The target was an anti-sigma factor antagonist from Planctomycetota.

Target sequence: MSGLQCQVRRHDKGFVARLAGTFGSAEAGTLDQELVPALGAAPGRVILDLSGLEMLGSAGVGAMLKLRRKVDEAGGKLVLADVPENIMKILEFSELHRVFTTAMSVDSAMHD

Starting nanobody, numbered sequentially along its chain: EVQLVESGGGLVQAGGSLRLSCVASGITIEDSLLAWYRQPPGNERDWVATILDDDEFYADSVKGRFTVSRDNAKNTLYLQMNSLEPEDTATYYCWDFEYDIWGQGTLVTVSS

Here is the predicted structure of the unmutated complex.
Amino acid sequence: MSGLQCQVRRHDKGFVARLAGTFGSAEAGTLDQELVPALGAAPGRVILDLSGLEMLGSAGVGAMLKLRRKVDEAGGKLVLADVPENIMKILEFSELHRVFTTAMSVDSAMHD
Amino acid sequence: EVQLVESGGGLVQAGGSLRLSCVASGITIEDSLLAWYRQPPGNERDWVATILDDDEFYADSVKGRFTVSRDNAKNTLYLQMNSLEPEDTATYYCWDFEYDIWGQGTLVTVSS
Repeated sequence: MSGLQCQVRRHDKGFVARLAGTFGSAEAGTLDQELVPALGAAPGRVILDLSGLEMLGSAGVGAMLKLRRKVDEAGGKLVLADVPENIMKILEFSELHRVFTTAMSVDSAMHD
Repeated sequence: EVQLVESGGGLVQAGGSLRLSCVASGITIEDSLLAWYRQPPGNERDWVATILDDDEFYADSVKGRFTVSRDNAKNTLYLQMNSLEPEDTATYYCWDFEYDIWGQGTLVTVSS
């Protein structure tokens, strides 16, 4: 019934999680359930591939901020990659585009 | 029926303080992404502050002087404005991201 799919894969500098669908109240726990357990104690670079994300609500923003805090506290870095225009406008309107680190693509987010 | 109503504006001397309130009705503001904006005379609305859960974000021009907060029991968003300057003169609006609604605004005039 969840409207958010979260596909996690390991890469040499950390993790990539591809998010697709809707990220609202019903999906608020998805990152804690499907991504956070995979990260371990030293997650490194955690990249959220947002290319398939269709909708982002307050609960989704909150979940991403909590993930950012967890990753930062573990010495890693959260990067939002491939952010669709409609989602980027949401972040810009709330001025959260200045809070999140963004990248044009997953490949560029991996680049050190 | 769904409304945000700002209050607390008025005329204040430079260096003074004001506390703005935004009371919500028809919706619950707990867990919502909420923001304050301001519109200086003859200009566009500028972002002031955002609150979501325990996270607070501020425009550079107000950092250290303004504090956003909420009281979920009163269903009310606040903006504490200290060390006011003439440049802070504007109509202040609250905004709820989830419902994409604005209040009517409350005018703050800071005289030198």

All structures and binding outcomes here were computed, not measured.

## Variant 1

The predicted binding call for Leu33Arg with Asp55Thr was a large loss. Binder Leu33 had rested against target Val61 and Ser94, while binder Asp55 had formed a salt bridge with target Arg69. The variant could not be placed reliably, but burying a charge and removing the bridge were both plausible costs.

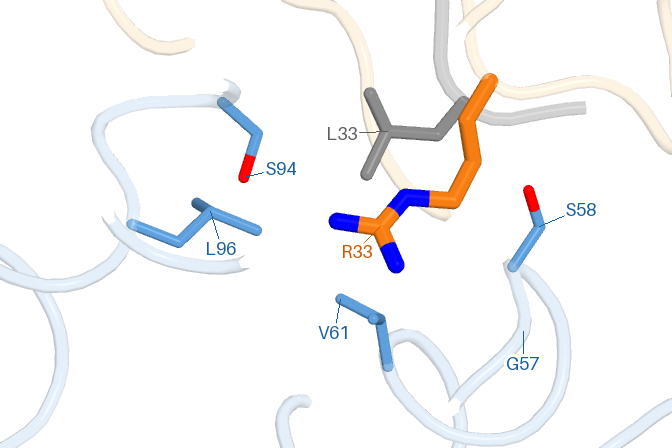
Leu33Arg overlaid on the earlier pose, with the old side chain gray, the new one orange, and target residues including Val61 and Ser94 blue. Only one of the repeated predictions is pictured each time, with dashes for its possible hydrogen bonds; a bond that most other predictions lack is treated as absent in the text.

## Variant 2

With Asp31Gln, Asp55Glu and Glu98Gln, the binder was predicted to bind far less strongly than the start. Binder Glu98 had hydrogen-bonded to target Ser58, which binder Asp31 only grazed. No dependable pose emerged. Neutralizing Glu98 may have weakened those bonds, and the longer Glu55 may have fitted poorly despite keeping its charge.

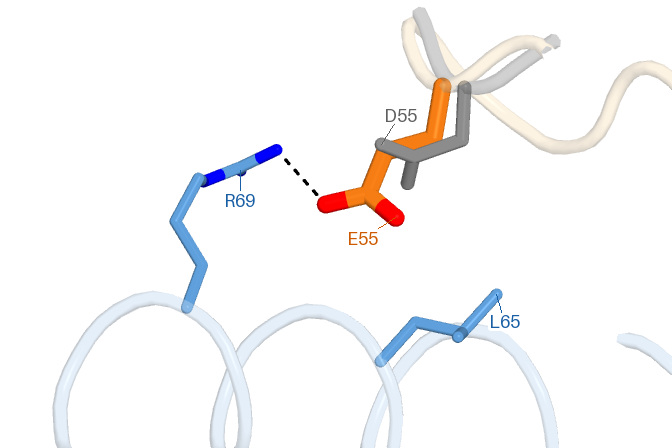
Asp55Glu beside target Leu65 and Arg69.

## Variant 3

Leu33His, Asp53Leu and Trp95Val yielded a binder expected to grip far less firmly than the start. Binder Trp95 had lain against target Phe93, whereas binder Asp53 hardly reached target Gly62. The new arrangement was uncertain, but losing an aromatic pairing and making position 33 more polar could each have hurt.

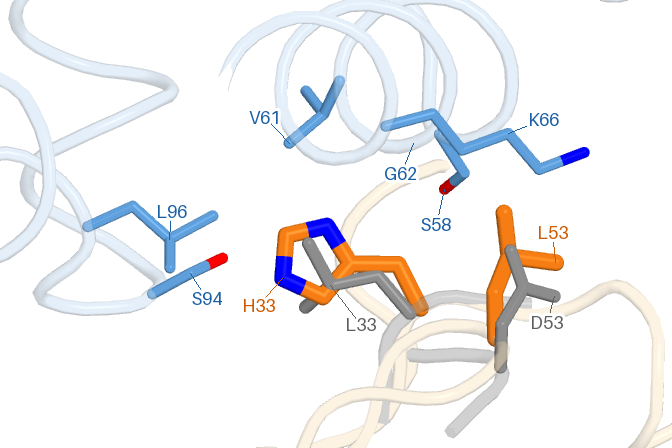
Leu33His and Asp53Leu near target Ser58, Val61, Gly62 and Ser94.

## Variant 4

For Asp31Glu with Phe57Gly, the computed call was a loss. Binder Phe57 had covered a hydrophobic patch formed by target Leu65, Leu96 and Val99. Glycine has no side chain to fill that space, a likely cost, although the variant's placement remained unclear.

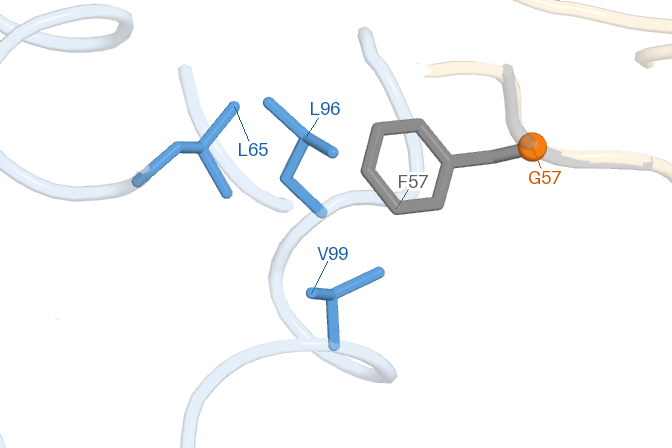
Phe57Gly overlaid on the earlier pose, with target Leu65, Leu96 and Val99.

## Variant 5

Changed by Leu33Phe and Leu52Val, the binder was predicted to bind less strongly. Both leucines had met target Val61, and binder Leu52 also covered target Gly62. Without a trustworthy pose, one could only infer that a rigid ring and a shorter branch followed this helix surface less well.

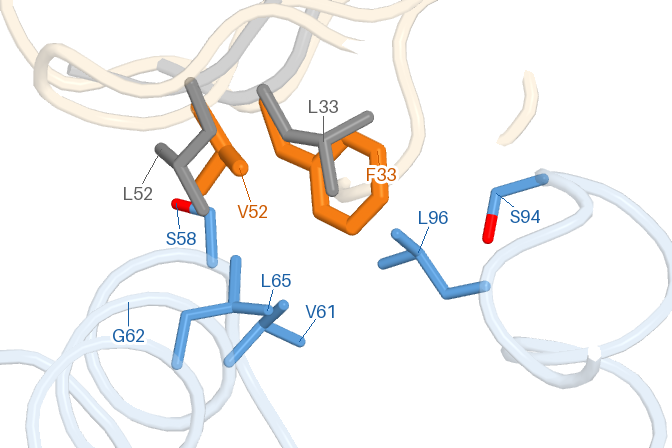
Leu33Phe and Leu52Val near target Val61, Gly62 and Ser94.

## Variant 6

Asp31Leu, Thr50Lys and Asp55Leu gave a far weaker modelled grip than the start. Binder Thr50 had hydrogen-bonded to the backbone of target Ser94, a short-range role that lysine would probably fill poorly. Leucine at 55 also could not bridge to target Arg69. The new contacts could not be established.

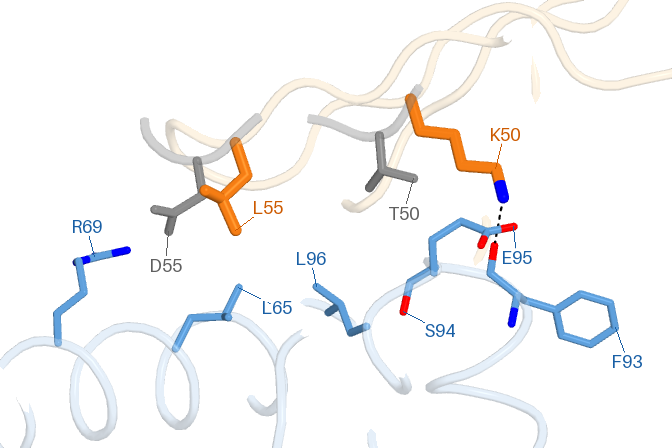
Asp55Leu and Thr50Lys near target Leu65, Arg69 and Ser94.

## Variant 7

The predicted call for Leu33Trp, Thr50Arg and Phe57Leu was a large loss. Bulky replacements at binder positions 33 and 50 may have crowded target Ser94, while leucine offered the hydrophobic patch less surface. No reliable pose was available to check this. The start remained the best design so far.

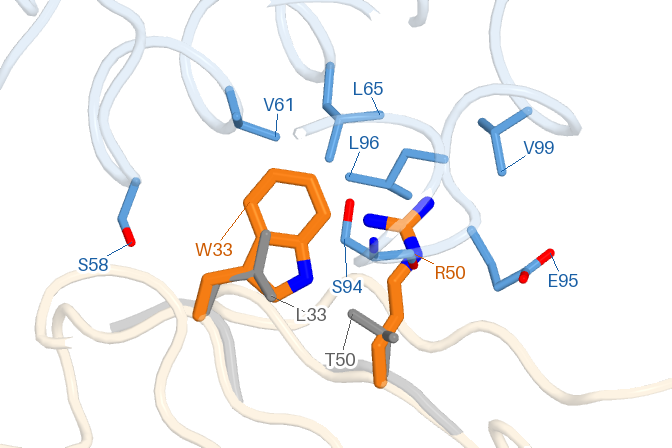
Leu33Trp and Thr50Arg overlaid on the earlier pose, near target Val61, Ser94 and Leu96.

## Variant 8

With Asp54Glu, Glu98Asp and Asp100Asn, the binder was predicted to bind far more strongly, and all three changes were carried forward. Binder Asp54 had made no lasting contact, but Glu54, one carbon longer, lay against target Arg69 and formed a salt bridge. Binder Asp98 kept the hydrogen bonds to target Ser58 and added close packing, while binder Asn100 only brushed target Phe93.

Elsewhere, binder Trp95 and Phe97 gained contact with target Ser94, while binder Leu33 and Thr50 lost their hydrogen bonds. Better-matched acid lengths plausibly explained the gain, though no change was tested alone.

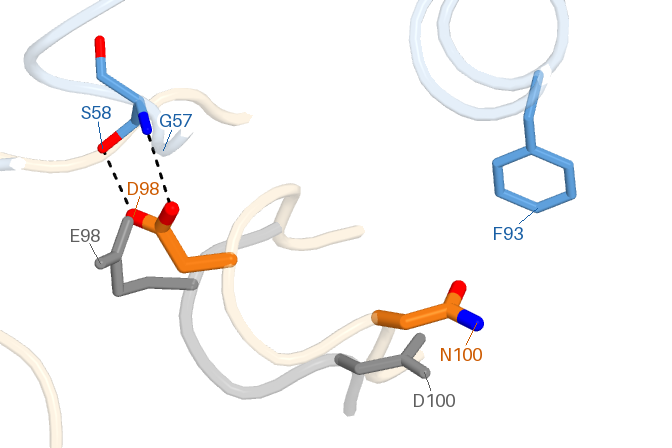
Glu98Asp and Asp100Asn with target Gly57, Ser58 and Phe93.

## Variant 9

Asp53Phe and Asp55Leu yielded a binder expected to grip less firmly than variant 8. Binder Phe53 scarcely reached target Gly62. Binder Leu55 still met target Leu65 but gave up the salt bridge to target Arg69, and binder Glu54 lost its packing against that arginine. Apparently, nothing made up for these losses.

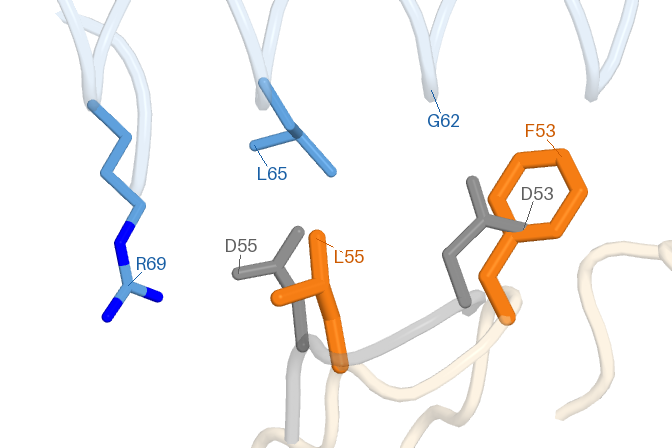
Asp55Leu and Asp53Phe with target Gly62, Leu65 and Arg69.

## Variant 10

The computed call for Asp53Phe with Asp55Phe was a gain over variant 8, making this the best design so far. Binder Phe55 gave up the salt bridge but spread across target Leu65, Lys66 and Arg69. Binder Phe53 settled against target Gly62 and Lys66, and binder Leu33 regained its backbone hydrogen bond to target Ser58.

Only position 55 differed from variant 9, isolating phenylalanine's advantage over leucine there. Lysine and arginine have long hydrocarbon stems and charged ends that can both interact with an aromatic ring, which may explain the preference.

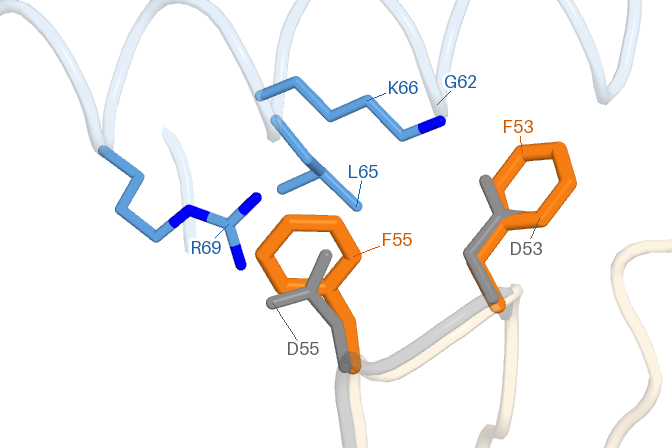
Asp55Phe and Asp53Phe with target Gly62, Leu65, Lys66 and Arg69.

## Variant 11

After Ile29Val and Phe97Ala, the binder was predicted to bind more strongly than variant 10, and both changes were kept. Binder position 29 made no stable contact before or after. Binder Phe97 had touched target Gly57, Ser58, Val61, Ile90 and Ser94, and alanine retained none of this. However, binder Leu33 gained packing against target Ser58, Ser94 and Leu96. Removing the ring may have let that leucine seat better, though an indirect effect of Val29 remained possible.

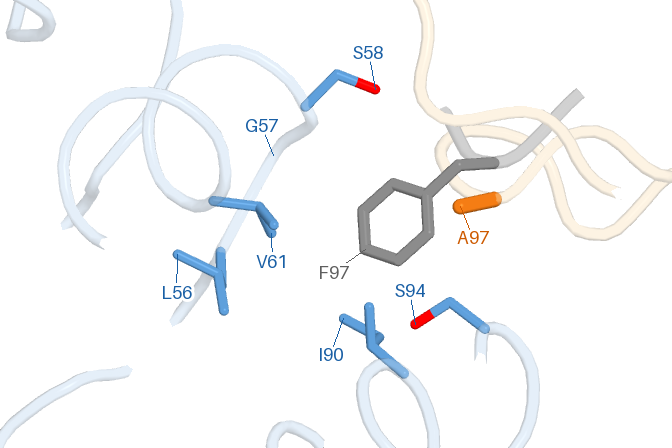
Phe97Ala near target Gly57, Ser58, Val61, Ile90 and Ser94.

## Variant 12

Leu33Pro, Leu52Tyr and Phe55Val produced a far weaker modelled grip than variant 11, with no dependable placement. Proline lacks a backbone amide hydrogen and could have broken the bond to target Ser58. Tyrosine may have crowded target Gly62, while valine probably could not span the surface that binder Phe55 had covered.

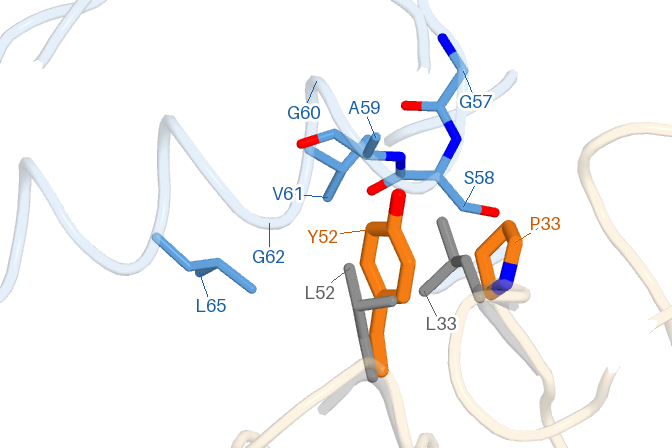
Leu52Tyr and Leu33Pro overlaid on the earlier pose, near target Ser58, Val61 and Gly62.

## Variant 13

For Ser32Lys, Phe55Ile and Asn100Val, the predicted call was a large loss. Binder Ile55 only skimmed target Leu65. Binder Leu52 and Phe53 lost their packing against target Gly62, and binder Glu54 lost its salt bridge. Positions 32 and 100 had little contact before or after, suggesting that losing the ring loosened the binder's CDR2 loop.

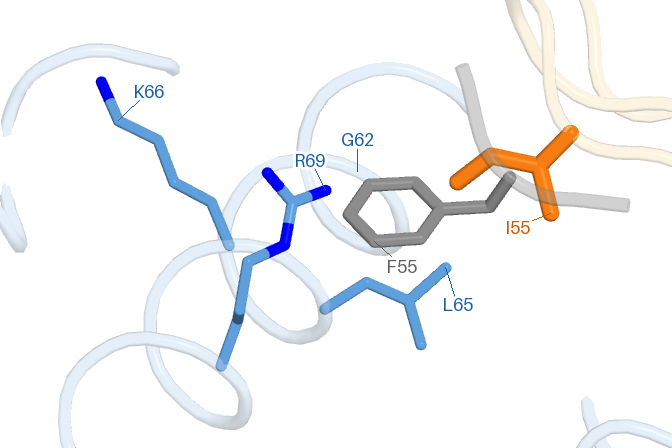
Phe55Ile with target Gly62, Leu65, Lys66 and Arg69.

## Variant 14

With Glu54Asp, Phe55Asp and Asp98Glu, the binder was expected to bind far less strongly. Each change restored a starting residue. Binder Asp55 recovered its bridge to target Arg69, but binder Asp54 and Glu98 had no steady partners. Both had kept their charge, so side-chain length appeared to matter.

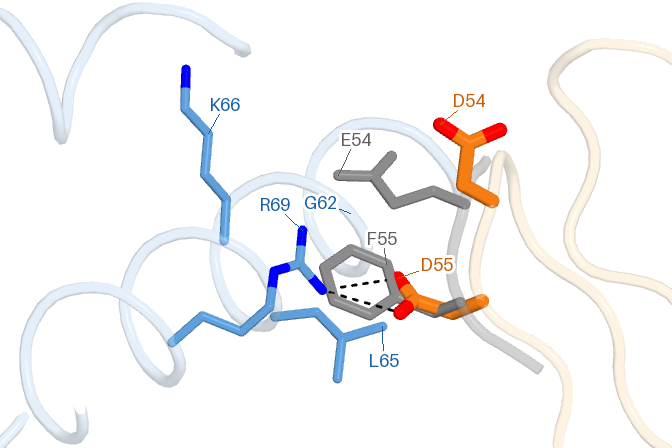
Phe55Asp and Glu54Asp with target Gly62, Leu65, Lys66 and Arg69.

## Variant 15

Leu33Met and Glu54Leu yielded a binder predicted to grip less firmly than variant 11. Binder Met33 kept the backbone hydrogen bond but lost packing against target Ser58 and Leu96. Binder Leu54 could not sustain the bridge to target Arg69. A new contact between binder Phe53 and target Ala59 apparently did not compensate.

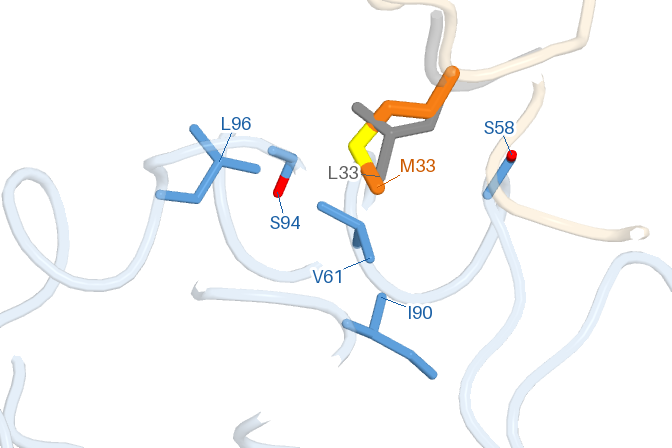
Leu33Met near target Ser58, Val61, Ser94 and Leu96.

## Variant 16

The computed call for Leu52Trp, Phe53Leu and Asn100Tyr was a large loss. Binder Leu52 and Phe53 had both lain over target Gly62, where the absence of a side chain allows a close approach to the helix. Tryptophan may have been too bulky there, but the pose was too uncertain to tell.

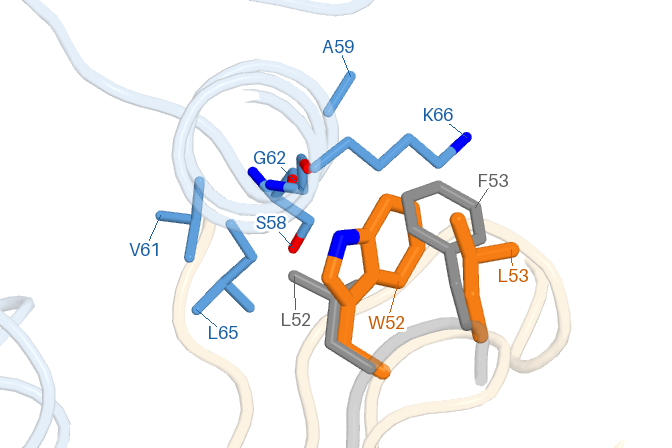
Leu52Trp and Phe53Leu near target Ser58, Val61 and Gly62.

## Variant 17

Given Ser32Ile, Phe53Tyr and Phe55Ile, the binder was predicted to bind far less strongly. All the new side chains merely grazed the target. Binder Leu52 lost contact with target Gly62, binder Phe57 left target Leu65, and the Glu54 salt bridge disappeared. The resemblance to variant 13 cast suspicion on Ile55 without isolating it.

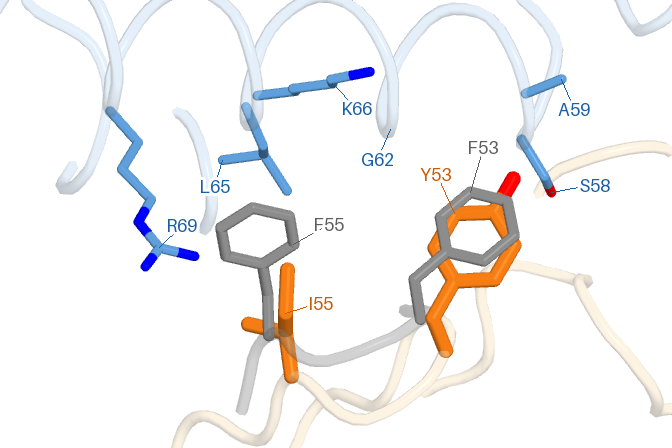
Phe55Ile and Phe53Tyr near target Gly62, Leu65 and Arg69.

## Variant 18

Phe57Gly and Asp98Ile gave a far weaker predicted grip than variant 11. Binder Ile98 touched target Gly57, Ser58 and Ile90 but lost aspartate's hydrogen bonds. Binder Gly57 left the hydrophobic patch vacant, and binder Phe55 exchanged target Lys66 and Arg69 for Leu96 and Val99. One ring seemingly could not serve both sites.

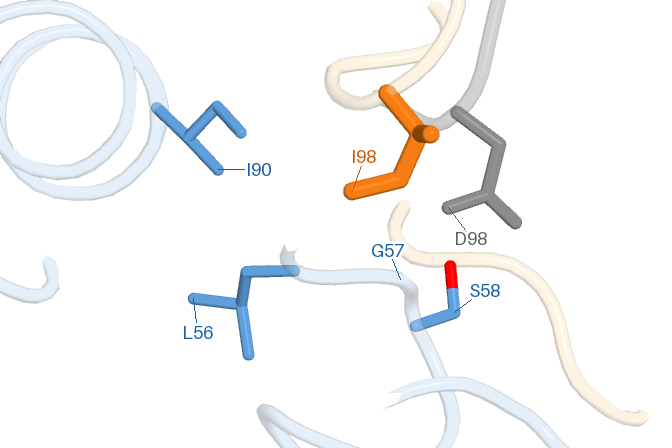
Asp98Ile with target Leu56, Gly57, Ser58 and Ile90.

## Variant 19

For Leu52Phe, Phe53Leu and Glu54Gln, the modelled call was a large loss. Swapping the ring and the leucine may have spoiled the fit around target Gly62, and neutral glutamine could not form a salt bridge with target Arg69. An unreliable pose left the cause unsettled.

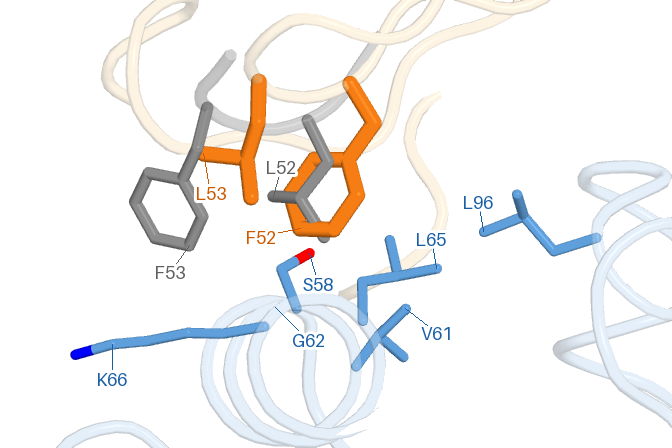
Leu52Phe and Phe53Leu near target Val61, Gly62 and Leu65.

## The final design and what the target wanted

Variant 11 was the best design overall, predicted to bind far more strongly than the start. It carried Ile29Val, Asp53Phe, Asp54Glu, Asp55Phe, Phe97Ala, Glu98Asp and Asp100Asn.

Final sequence: EVQLVESGGGLVQAGGSLRLSCVASGITVEDSLLAWYRQPPGNERDWVATILFEFEFYADSVKGRFTVSRDNAKNTLYLQMNSLEPEDTATYYCWDADYNIWGQGTLVTVSS

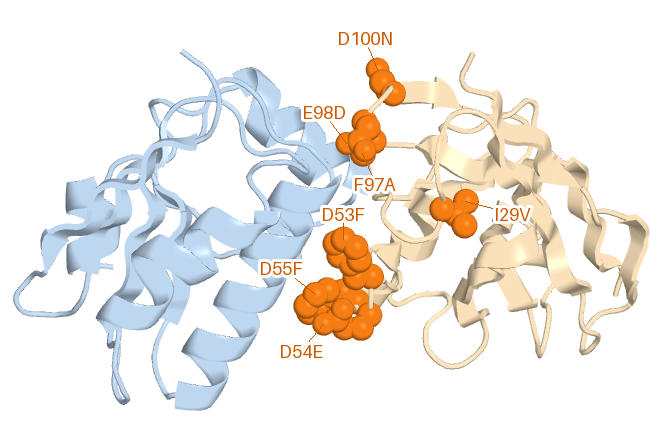
The final complex, with the target pale blue, the binder pale orange, and side chains that differ from the start as orange spheres.

The predictions favored a closely fitted hydrophobic surface along the target helix from Ser58 to Arg69. That meant binder leucines at 33 and 52 around target Val61, and binder phenylalanines at 53 over target Gly62, at 55 across target Leu65, Lys66 and Arg69, and at 57 on target Leu65, Leu96 and Val99. The most direct evidence was for phenylalanine over leucine at 55, since other preferences came from combined changes.

They also favored acids of particular lengths: binder Glu54 for target Arg69, and binder Asp98 for target Ser58, with a small residue beside it at 97. Binder Tyr37, Trp47, Thr50, Trp95 and Trp102 stayed unchanged, supplying aromatic packing and hydrogen bonds around target Phe93, Ser94 and Glu95.

The predictions argued against variants with rings, charge or proline at binder position 33, rings at 52, long basic side chains at 50, aliphatic replacements at 55, smaller residues at 57 or 95, or neutral ones at 54 or 98.